Biochemist: How does a minibinder grip a surface that mixes charged groups with exposed hydrophobic side chains? That is the problem at this site on glutaredoxin from Herpetosiphon.

The target is: MDWQLYMRPGCHLCDEAEQWLEALAHEFQAQLVCINILDDITVYERYKYKIPVLQIAAQSWYYPFNETTIRNALNSIPNPNQGV

The starting binder is: GSSKKKLKKLFKEAGEEEFSEDVYKSLISQIANGYPEEAEEFFKDMLKDIKKKQPELYNEIIKVFPKYFDDKGNPKEVKIEFIKDFLEDVYGN

A model of the two together, with the target as the first chain:
């Protein structure tokens, strides 16, 4: 399952989040996909003052968030990959 | 009352999506404390949006922060000092 990180080049908070999110995604057997908000005007207008934004399935996290916050959220959800 | 009170009211009325006080205040403050050049670029873009979309709000910003604007109403070089003053006066109290 892909995790989506909305970001832009030159966003240092985005760069820091990407670094630990890459490792956490691998731990949960997921792939982190970075979405550059500069590539689409609708995406840019929605997120330009909010990045970094993490989206996993139907959940979204707006900064501030950290590895502990995301790990706790993921561990509180029944594992959909093992449920069936 | 004061221009600061009017500015706070206008900013609160600008819209929930663009200027959520909790999110933008925390984000801009964290950027400014660690990455001041990024905060300056961020703030420049915000001022451009306000000037285009809400010129009355822009004029009130100039009234509260006249030392950061030239005679034509354009911002001078945006520095961390301006951003910190802005955060304190608009999002403080």
């Amino acid at each position: 399952m892909d995790w989506q990180l909305y970001m832009r080049p030159g966003c240092h908070l985005c760069d820091e989040a990407e670094q630990w999110l890459e490792a956490l995604a691998h731990e949960f057997q997921a792939q982190l996909v970075c979405i550059n908000i500069l590539d689409d005007i609708t995406v840019y207008e929605r997120y330009k003052y909010k990045i970094p934004v993490l989206q996993i399935a139907a959940q979204s996290w707006y900064y501030p968030f950290n590895e502990t916050t995301i790990r706790n959220a993921l561990n509180s959800i029944p594992n959909p990959n093992q449920g069936v | 009352g004061s221009s600061k009170k009017k500015l706070k009211k206008l900013f609160k009325e600008a819209g929930e999506e663009e200027f959520s006080e909790d999110v933008y205040k925390s984000l801009i403050s964290q950027i400014a404390n660690g990455y001041p050049e990024e905060a300056e670029e961020f703030f420049k873009d915000m001022l451009k949006d306000i000037k285009k979309k809400q010129p009355e709000l822009y004029n009130e910003i100039i009234k509260v922060f006249p030392k950061y604007f030239d005679d034509k109403g354009n911002p001078k070089e945006v520095k961390i000092e301006f951003i910190k003053d802005f955060l304190e006066d608009v999002y403080g109290n």

Structural biologist: It has to cover the nonpolar parts while finding partners for polar groups. These structures and binding effects all come from computation, not measurement. Initially, binder Tyr35 and Glu38 meet the target around Cys11, His12 and Glu16. Binder Phe42, Asp45, Met46 and Asp49, in helix 3, surround the target's loop residue Tyr49, with Asp49 also pairing with target Lys48. Each mutant is compared with its parent, the best design so far.

Biochemist: Help me understand how I31Y affects recognition of the target.

Structural biologist: Predicted recognition is essentially unchanged, so the parent stays. Binder Ile31, in helix 2, has no lasting contact, and the mutant's placement is too uncertain to assign the tyrosine one.

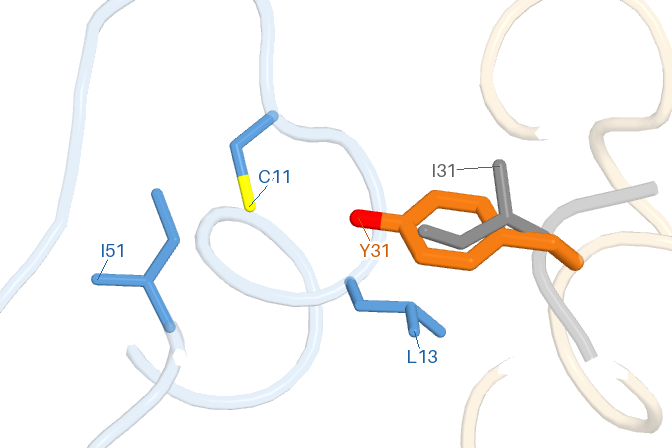
I31Y near target Cys11, Leu13 and Ile51, with the old side chain gray, the new one orange and target residues blue. Throughout, dashed lines are the polar contacts of just the one model drawn; a bond that most other predictions lack is treated as absent in the text.

Biochemist: Should I prioritize L27Y with I31N?

Structural biologist: No, predicted binding falls. Neither helix 2 residue touches the target consistently in the parent, and the mutant has no reliable pose. Contacts don't explain the loss, though replacing two aliphatic residues might disturb the binder's own packing.

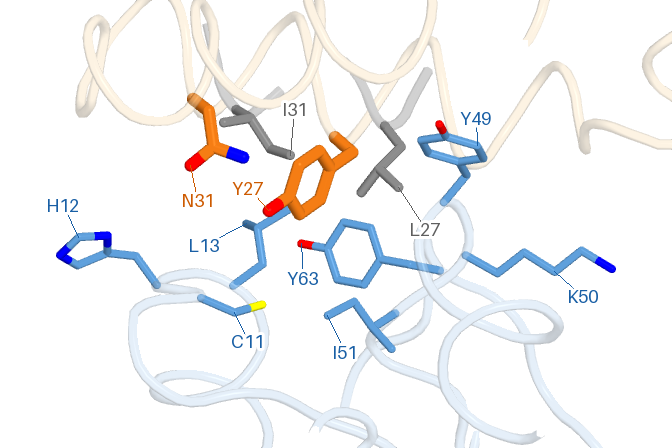
L27Y and I31N with target Cys11, Leu13, Tyr49 and Ile51.

Biochemist: Is binding preserved, improved or reduced after K25N with S26V?

Structural biologist: Improved, by the prediction, and this becomes the parent. Both helix 2 positions previously lacked stable contacts. Now binder Asn25 rests on target Pro64, and Val26 on target Lys50, whose methylene chain offers a nonpolar surface. Binder Asp22 also reaches Lys50, and Ser29 meets target Leu13. Helix 2 seems to join the interface more fully, though the credit can't be divided.

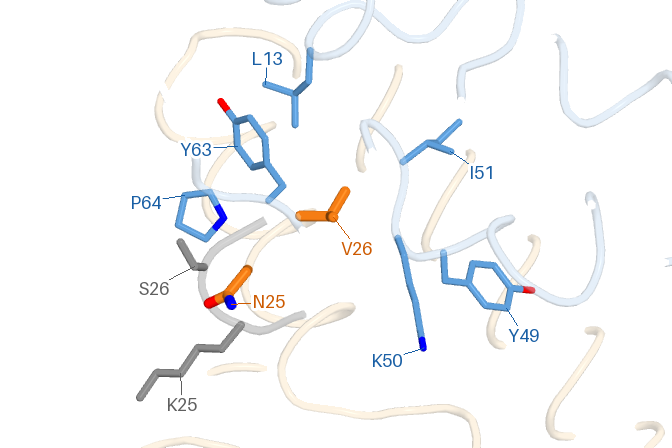
S26V and K25N near target Lys50 and Pro64, with the old binder laid onto the new pose.

Biochemist: Does S29V with N33W compromise binding relative to the parent?

Structural biologist: Yes, severely in the prediction. In helix 2, binder Ser29 sits against target Leu13 and Tyr63, and Asn33 against Leu13. The mutant has no dependable placement. A branched valine or a large indole may crowd this patch, hydrophobic though it is.

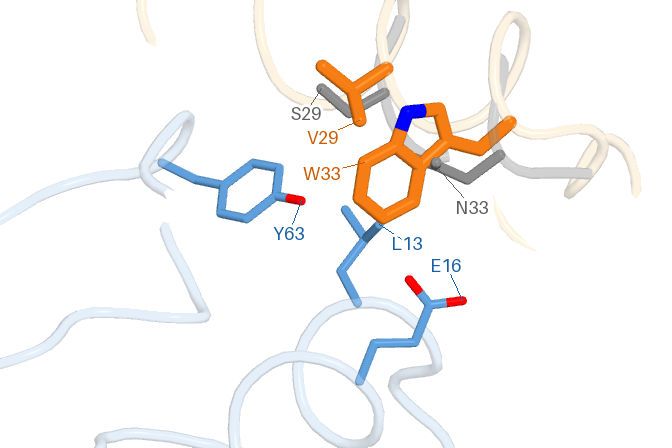
S29V and N33W with target Leu13, Glu16 and Tyr63.

Biochemist: What do N25S, E38K, F42L and D45E together do to recognition?

Structural biologist: Predicted recognition suffers badly, and the pose is uncertain. In the parent, Asn25 touches target Pro64, Glu38 hydrogen-bonds to target His12 and its backbone, and Phe42 and Asp45 engage target Tyr49. Lysine cannot accept hydrogen bonds as glutamate does, but any of these swaps could contribute.

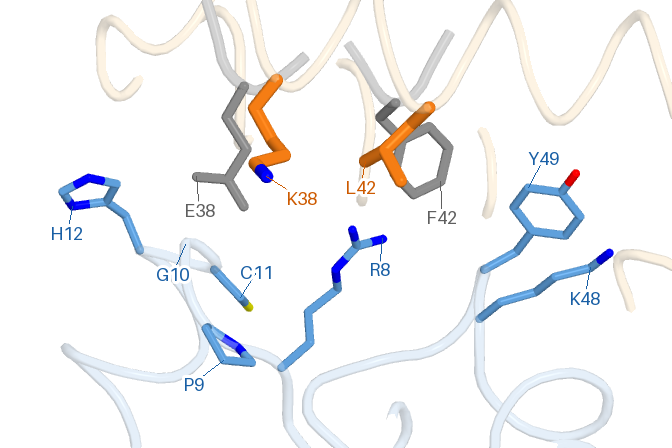
E38K and F42L with target Cys11, His12 and Tyr49.

Biochemist: Is V26W one to prioritize?

Structural biologist: No, expected binding drops sharply. Binder Val26 fits against target Lys50, whereas tryptophan yields no convincing complex. This swap comes alone, so the position is clearly responsible, probably because it lacks room for an indole.

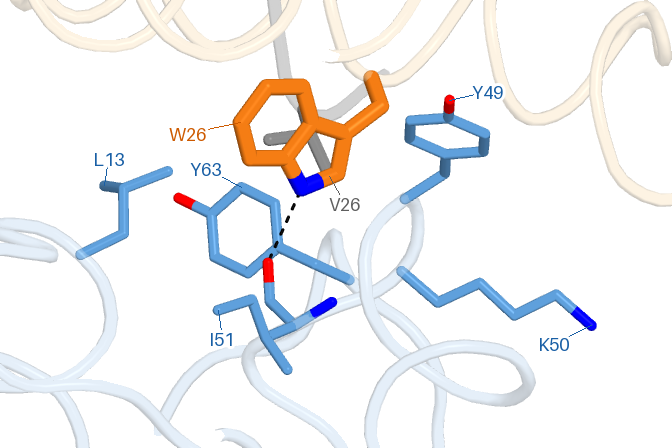
V26W with target Tyr49, Lys50 and Ile51.

Biochemist: Does N25K with E38L preserve, improve or reduce binding?

Structural biologist: It greatly reduces predicted binding, leaving the arrangement unresolved. Binder position 25 returns to lysine, giving up the asparagine that meets target Pro64. Leucine at 38 could still touch target Cys11, as glutamate does, but its side chain cannot hydrogen-bond to His12. Either change may matter.

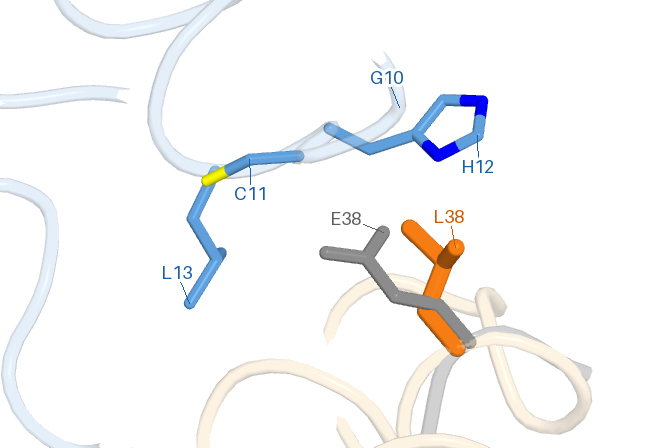
E38L near target Cys11 and His12, with the mutant laid onto the parent's pose.

Biochemist: Is binding compromised by V26Y with M46F?

Structural biologist: Yes, the predicted loss is large. Binder Val26 lies on target Lys50 and Met46 on target Tyr49; with rings at both positions, no trustworthy pose emerges. Crowding at 26 would fit the tryptophan result, so phenylalanine at 46 can't be judged separately.

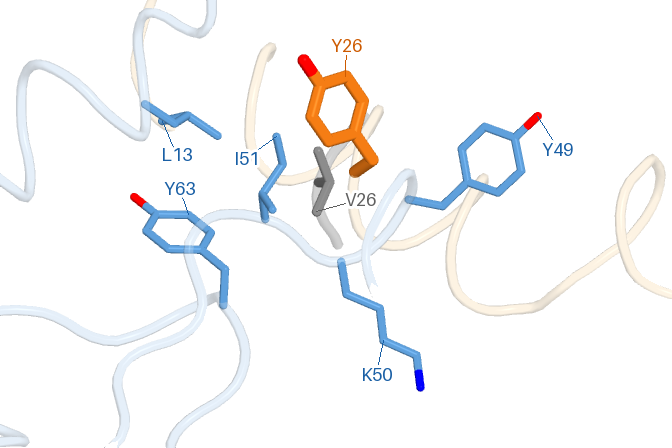
V26Y with target Tyr49, Lys50 and Ile51.

Biochemist: How does recognition respond to E38N with D49E?

Structural biologist: It deteriorates steeply in the prediction, with no clear binding mode. Asparagine shortens and neutralizes the binder's partner for target His12. Glutamate keeps the charge of binder Asp49 but adds a methylene, possibly misaligning its salt bridge to target Lys48 and hydrogen bond to Tyr49. Reach may matter at either position.

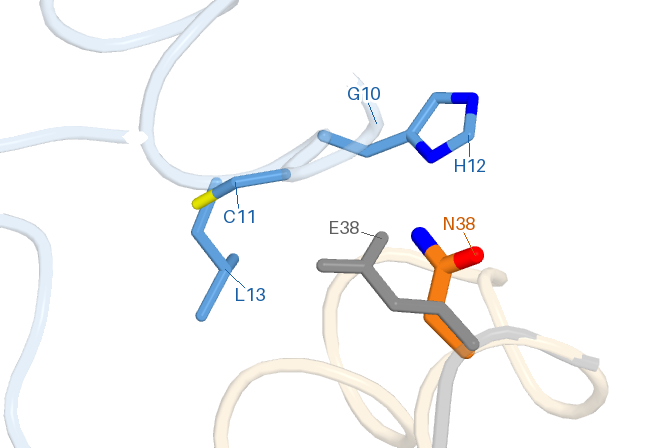
E38N near target Cys11 and His12, with the mutant laid onto the parent's pose.

Biochemist: Should V23Y be high on my list?

Structural biologist: No, computed binding falls. Binder Val23, in helix 2, leans on target Tyr49, and the tyrosine does too. The contacts don't account for the decline; perhaps the larger ring fits less comfortably.

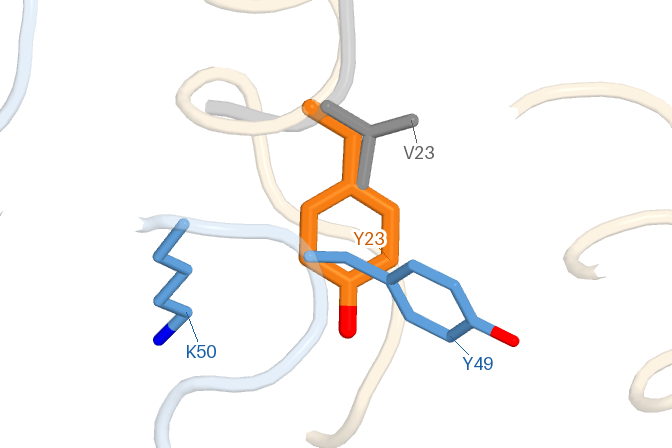
V23Y with target Tyr49 and Lys50.

Biochemist: With E18D and N33P, is binding maintained, raised or lowered?

Structural biologist: Much lowered, as modelled, and the mutant can't be placed reliably. Binder Glu18, in a loop, has no persistent contact, while Asn33 touches target Leu13. Proline lacks the backbone NH that a helix uses, so I suspect it distorts helix 2, though it isn't tested alone.

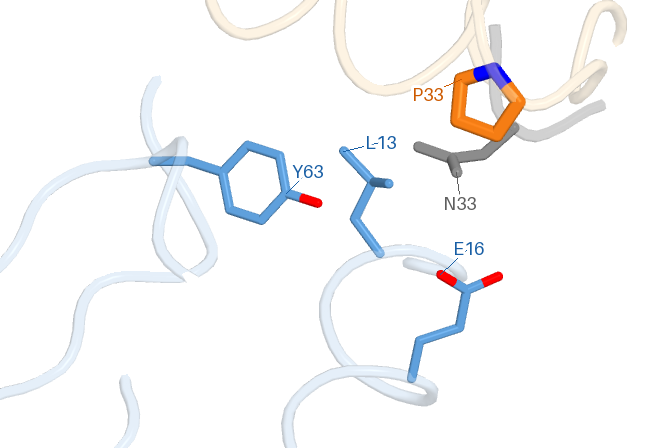
N33P near target Leu13, Glu16 and Tyr63, with the mutant laid onto the parent's pose.

Biochemist: Does S29K with K53R cost any binding?

Structural biologist: Yes, a great deal of predicted binding, and the pose is doubtful. Lysine puts a long, charged chain where binder Ser29 meets target Leu13 and Tyr63, plausibly a poor fit. Binder Lys53, in helix 3, pairs with target Glu45 but lies near the like-charged target Lys48; arginine keeps that charge in a different shape.

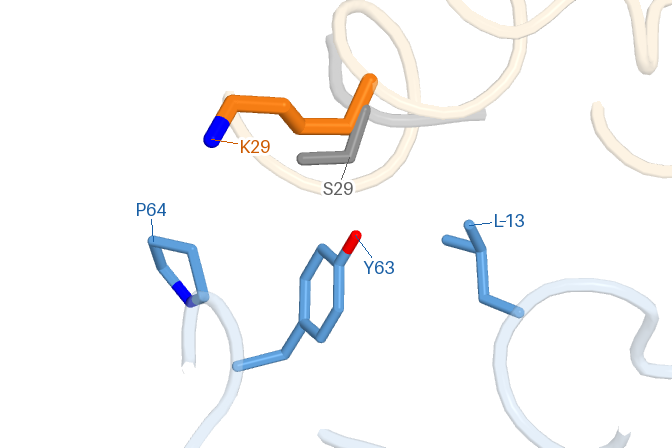
S29K with target Leu13, Tyr63 and Pro64.

Biochemist: What happens to recognition with F19Y and V26N?

Structural biologist: Predicted recognition suffers. The binder's loop residue 19 touches target Tyr49 with either ring. Asn26 trades valine's packing for hydrogen bonds to the backbone of target Lys50 and Ile51. Meanwhile, binder Asp45 loses its backbone hydrogen bond to Tyr49, and Asp49 its packing there. The new bonds apparently don't compensate.

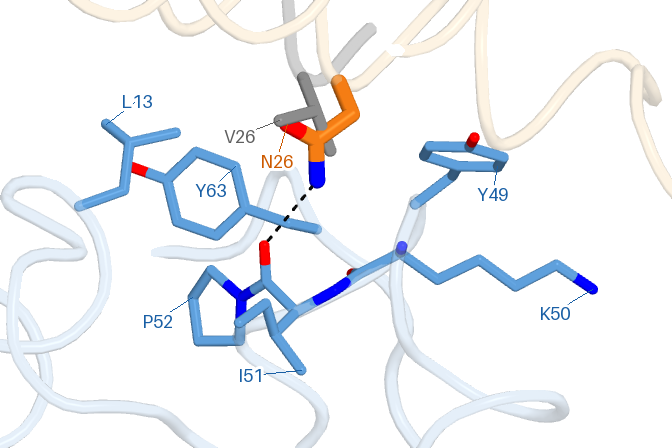
V26N with target Tyr49, Lys50 and Ile51.

Biochemist: Should I give V23T priority?

Structural biologist: Yes, predicted binding rises, making this the new parent. Threonine keeps valine's shape and its contact with target Tyr49, and adds a hydrogen bond to that residue's backbone. Binder Glu17 gains a backbone hydrogen bond with target Lys50, while Glu18 pairs with target Lys48 and touches Tyr49. A hydroxyl without extra bulk seems to suit this loop.

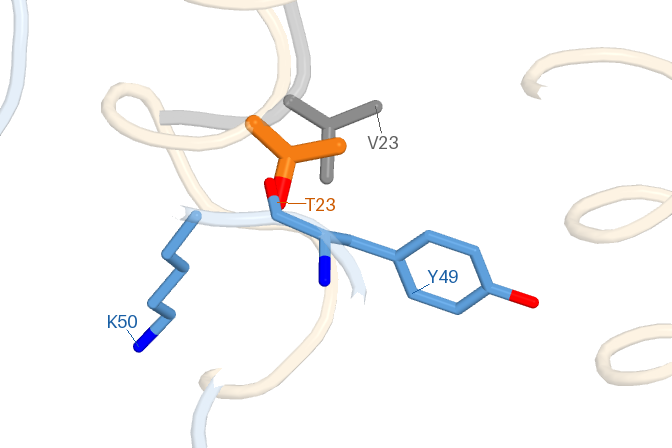
V23T with target Tyr49 and Lys50.

Biochemist: Is binding preserved, improved or reduced by N33K with F42N?

Structural biologist: Improved in the prediction, so both carry forward. Binder Lys33 keeps the contact with target Leu13 and adds a salt bridge to target Glu16, a good match for a nonpolar chain with a charged tip. Asn42 only grazes target Tyr49, where phenylalanine sat against it. Binder Asp45 gains packing on Tyr49, but Glu18 and Phe19 lose theirs, and Thr23 loses its hydrogen bond. The salt bridge may outweigh these losses, but neither swap is isolated.

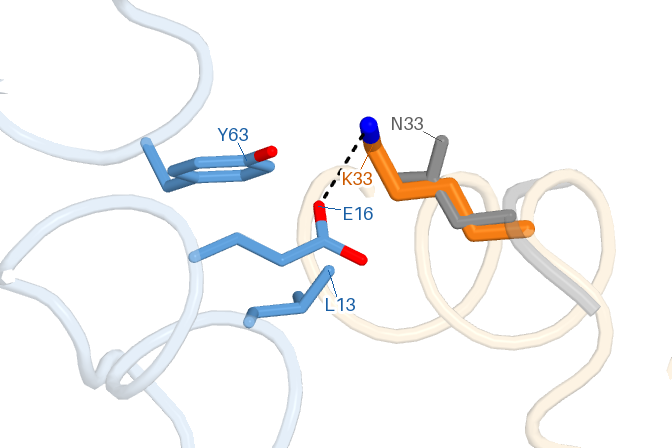
N33K with target Leu13, Glu16 and Tyr63.

Biochemist: Do D22E, S29A, E37G and I61V together compromise binding?

Structural biologist: No, they improve predicted binding and are kept. Binder Glu22 retains the contacts with target Lys50 and Tyr62, and Ala29 those with Leu13 and Tyr63. Positions 37 and 61, in helices 3 and 4, have no regular target contact before or after. Binder Asn42 now settles on target Tyr49, while Lys53 loses both its salt bridge and its unfavorable neighbor. Alanine may suit a tight, nonpolar spot, but the contacts single out no cause.

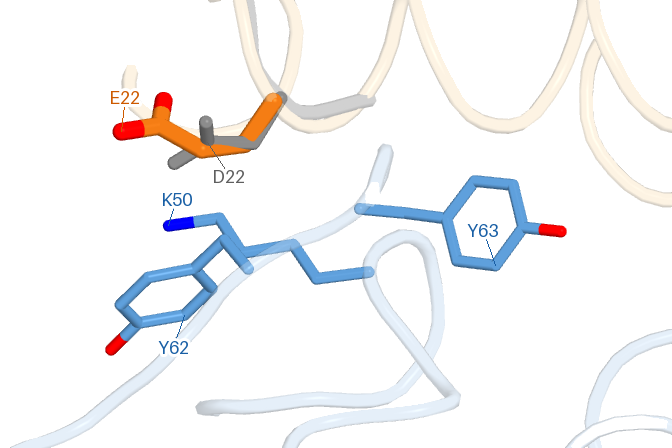
D22E with target Lys50, Tyr62 and Tyr63.

Biochemist: Which design comes out best overall?

Structural biologist: That last mutant, with a confidently modelled interface and far better predicted binding than the start. It carries D22E, V23T, K25N, S26V, S29A, N33K, E37G, F42N and I61V.

Its sequence is: GSSKKKLKKLFKEAGEEEFSEETYNVLIAQIAKGYPGEAEENFKDMLKDIKKKQPELYNEVIKVFPKYFDDKGNPKEVKIEFIKDFLEDVYGN

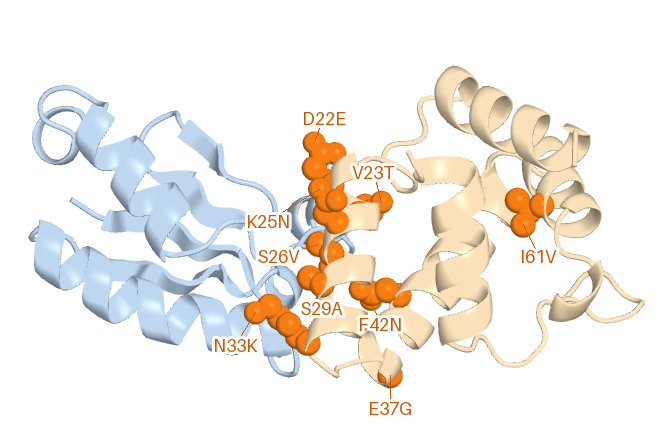
The final complex, with the target pale blue, the binder pale orange and side chains differing from the start as orange spheres.

Biochemist: So what does this target want from a binder?

Structural biologist: The predictions favor compact side chains along binder helix 2: threonine at 23 against target Tyr49, asparagine at 25 against Pro64, valine at 26 against Lys50, and alanine at 29 against Leu13 and Tyr63. Lysine at 33 spans target Leu13 and Glu16, and glutamates at 17 and 22 flank Lys50.

They also favor keeping binder Tyr35 and Glu38 by target His12, and Asp45, Met46 and Asp49 around target Tyr49, with Asp49 paired to Lys48. Position 42 needn't be aromatic.

The clearest things to avoid are large rings at binder positions 23 and 26. Larger residues at 29, tryptophan or proline at 33, and replacements for Glu38 also look unfavorable, although that evidence comes only from combined swaps.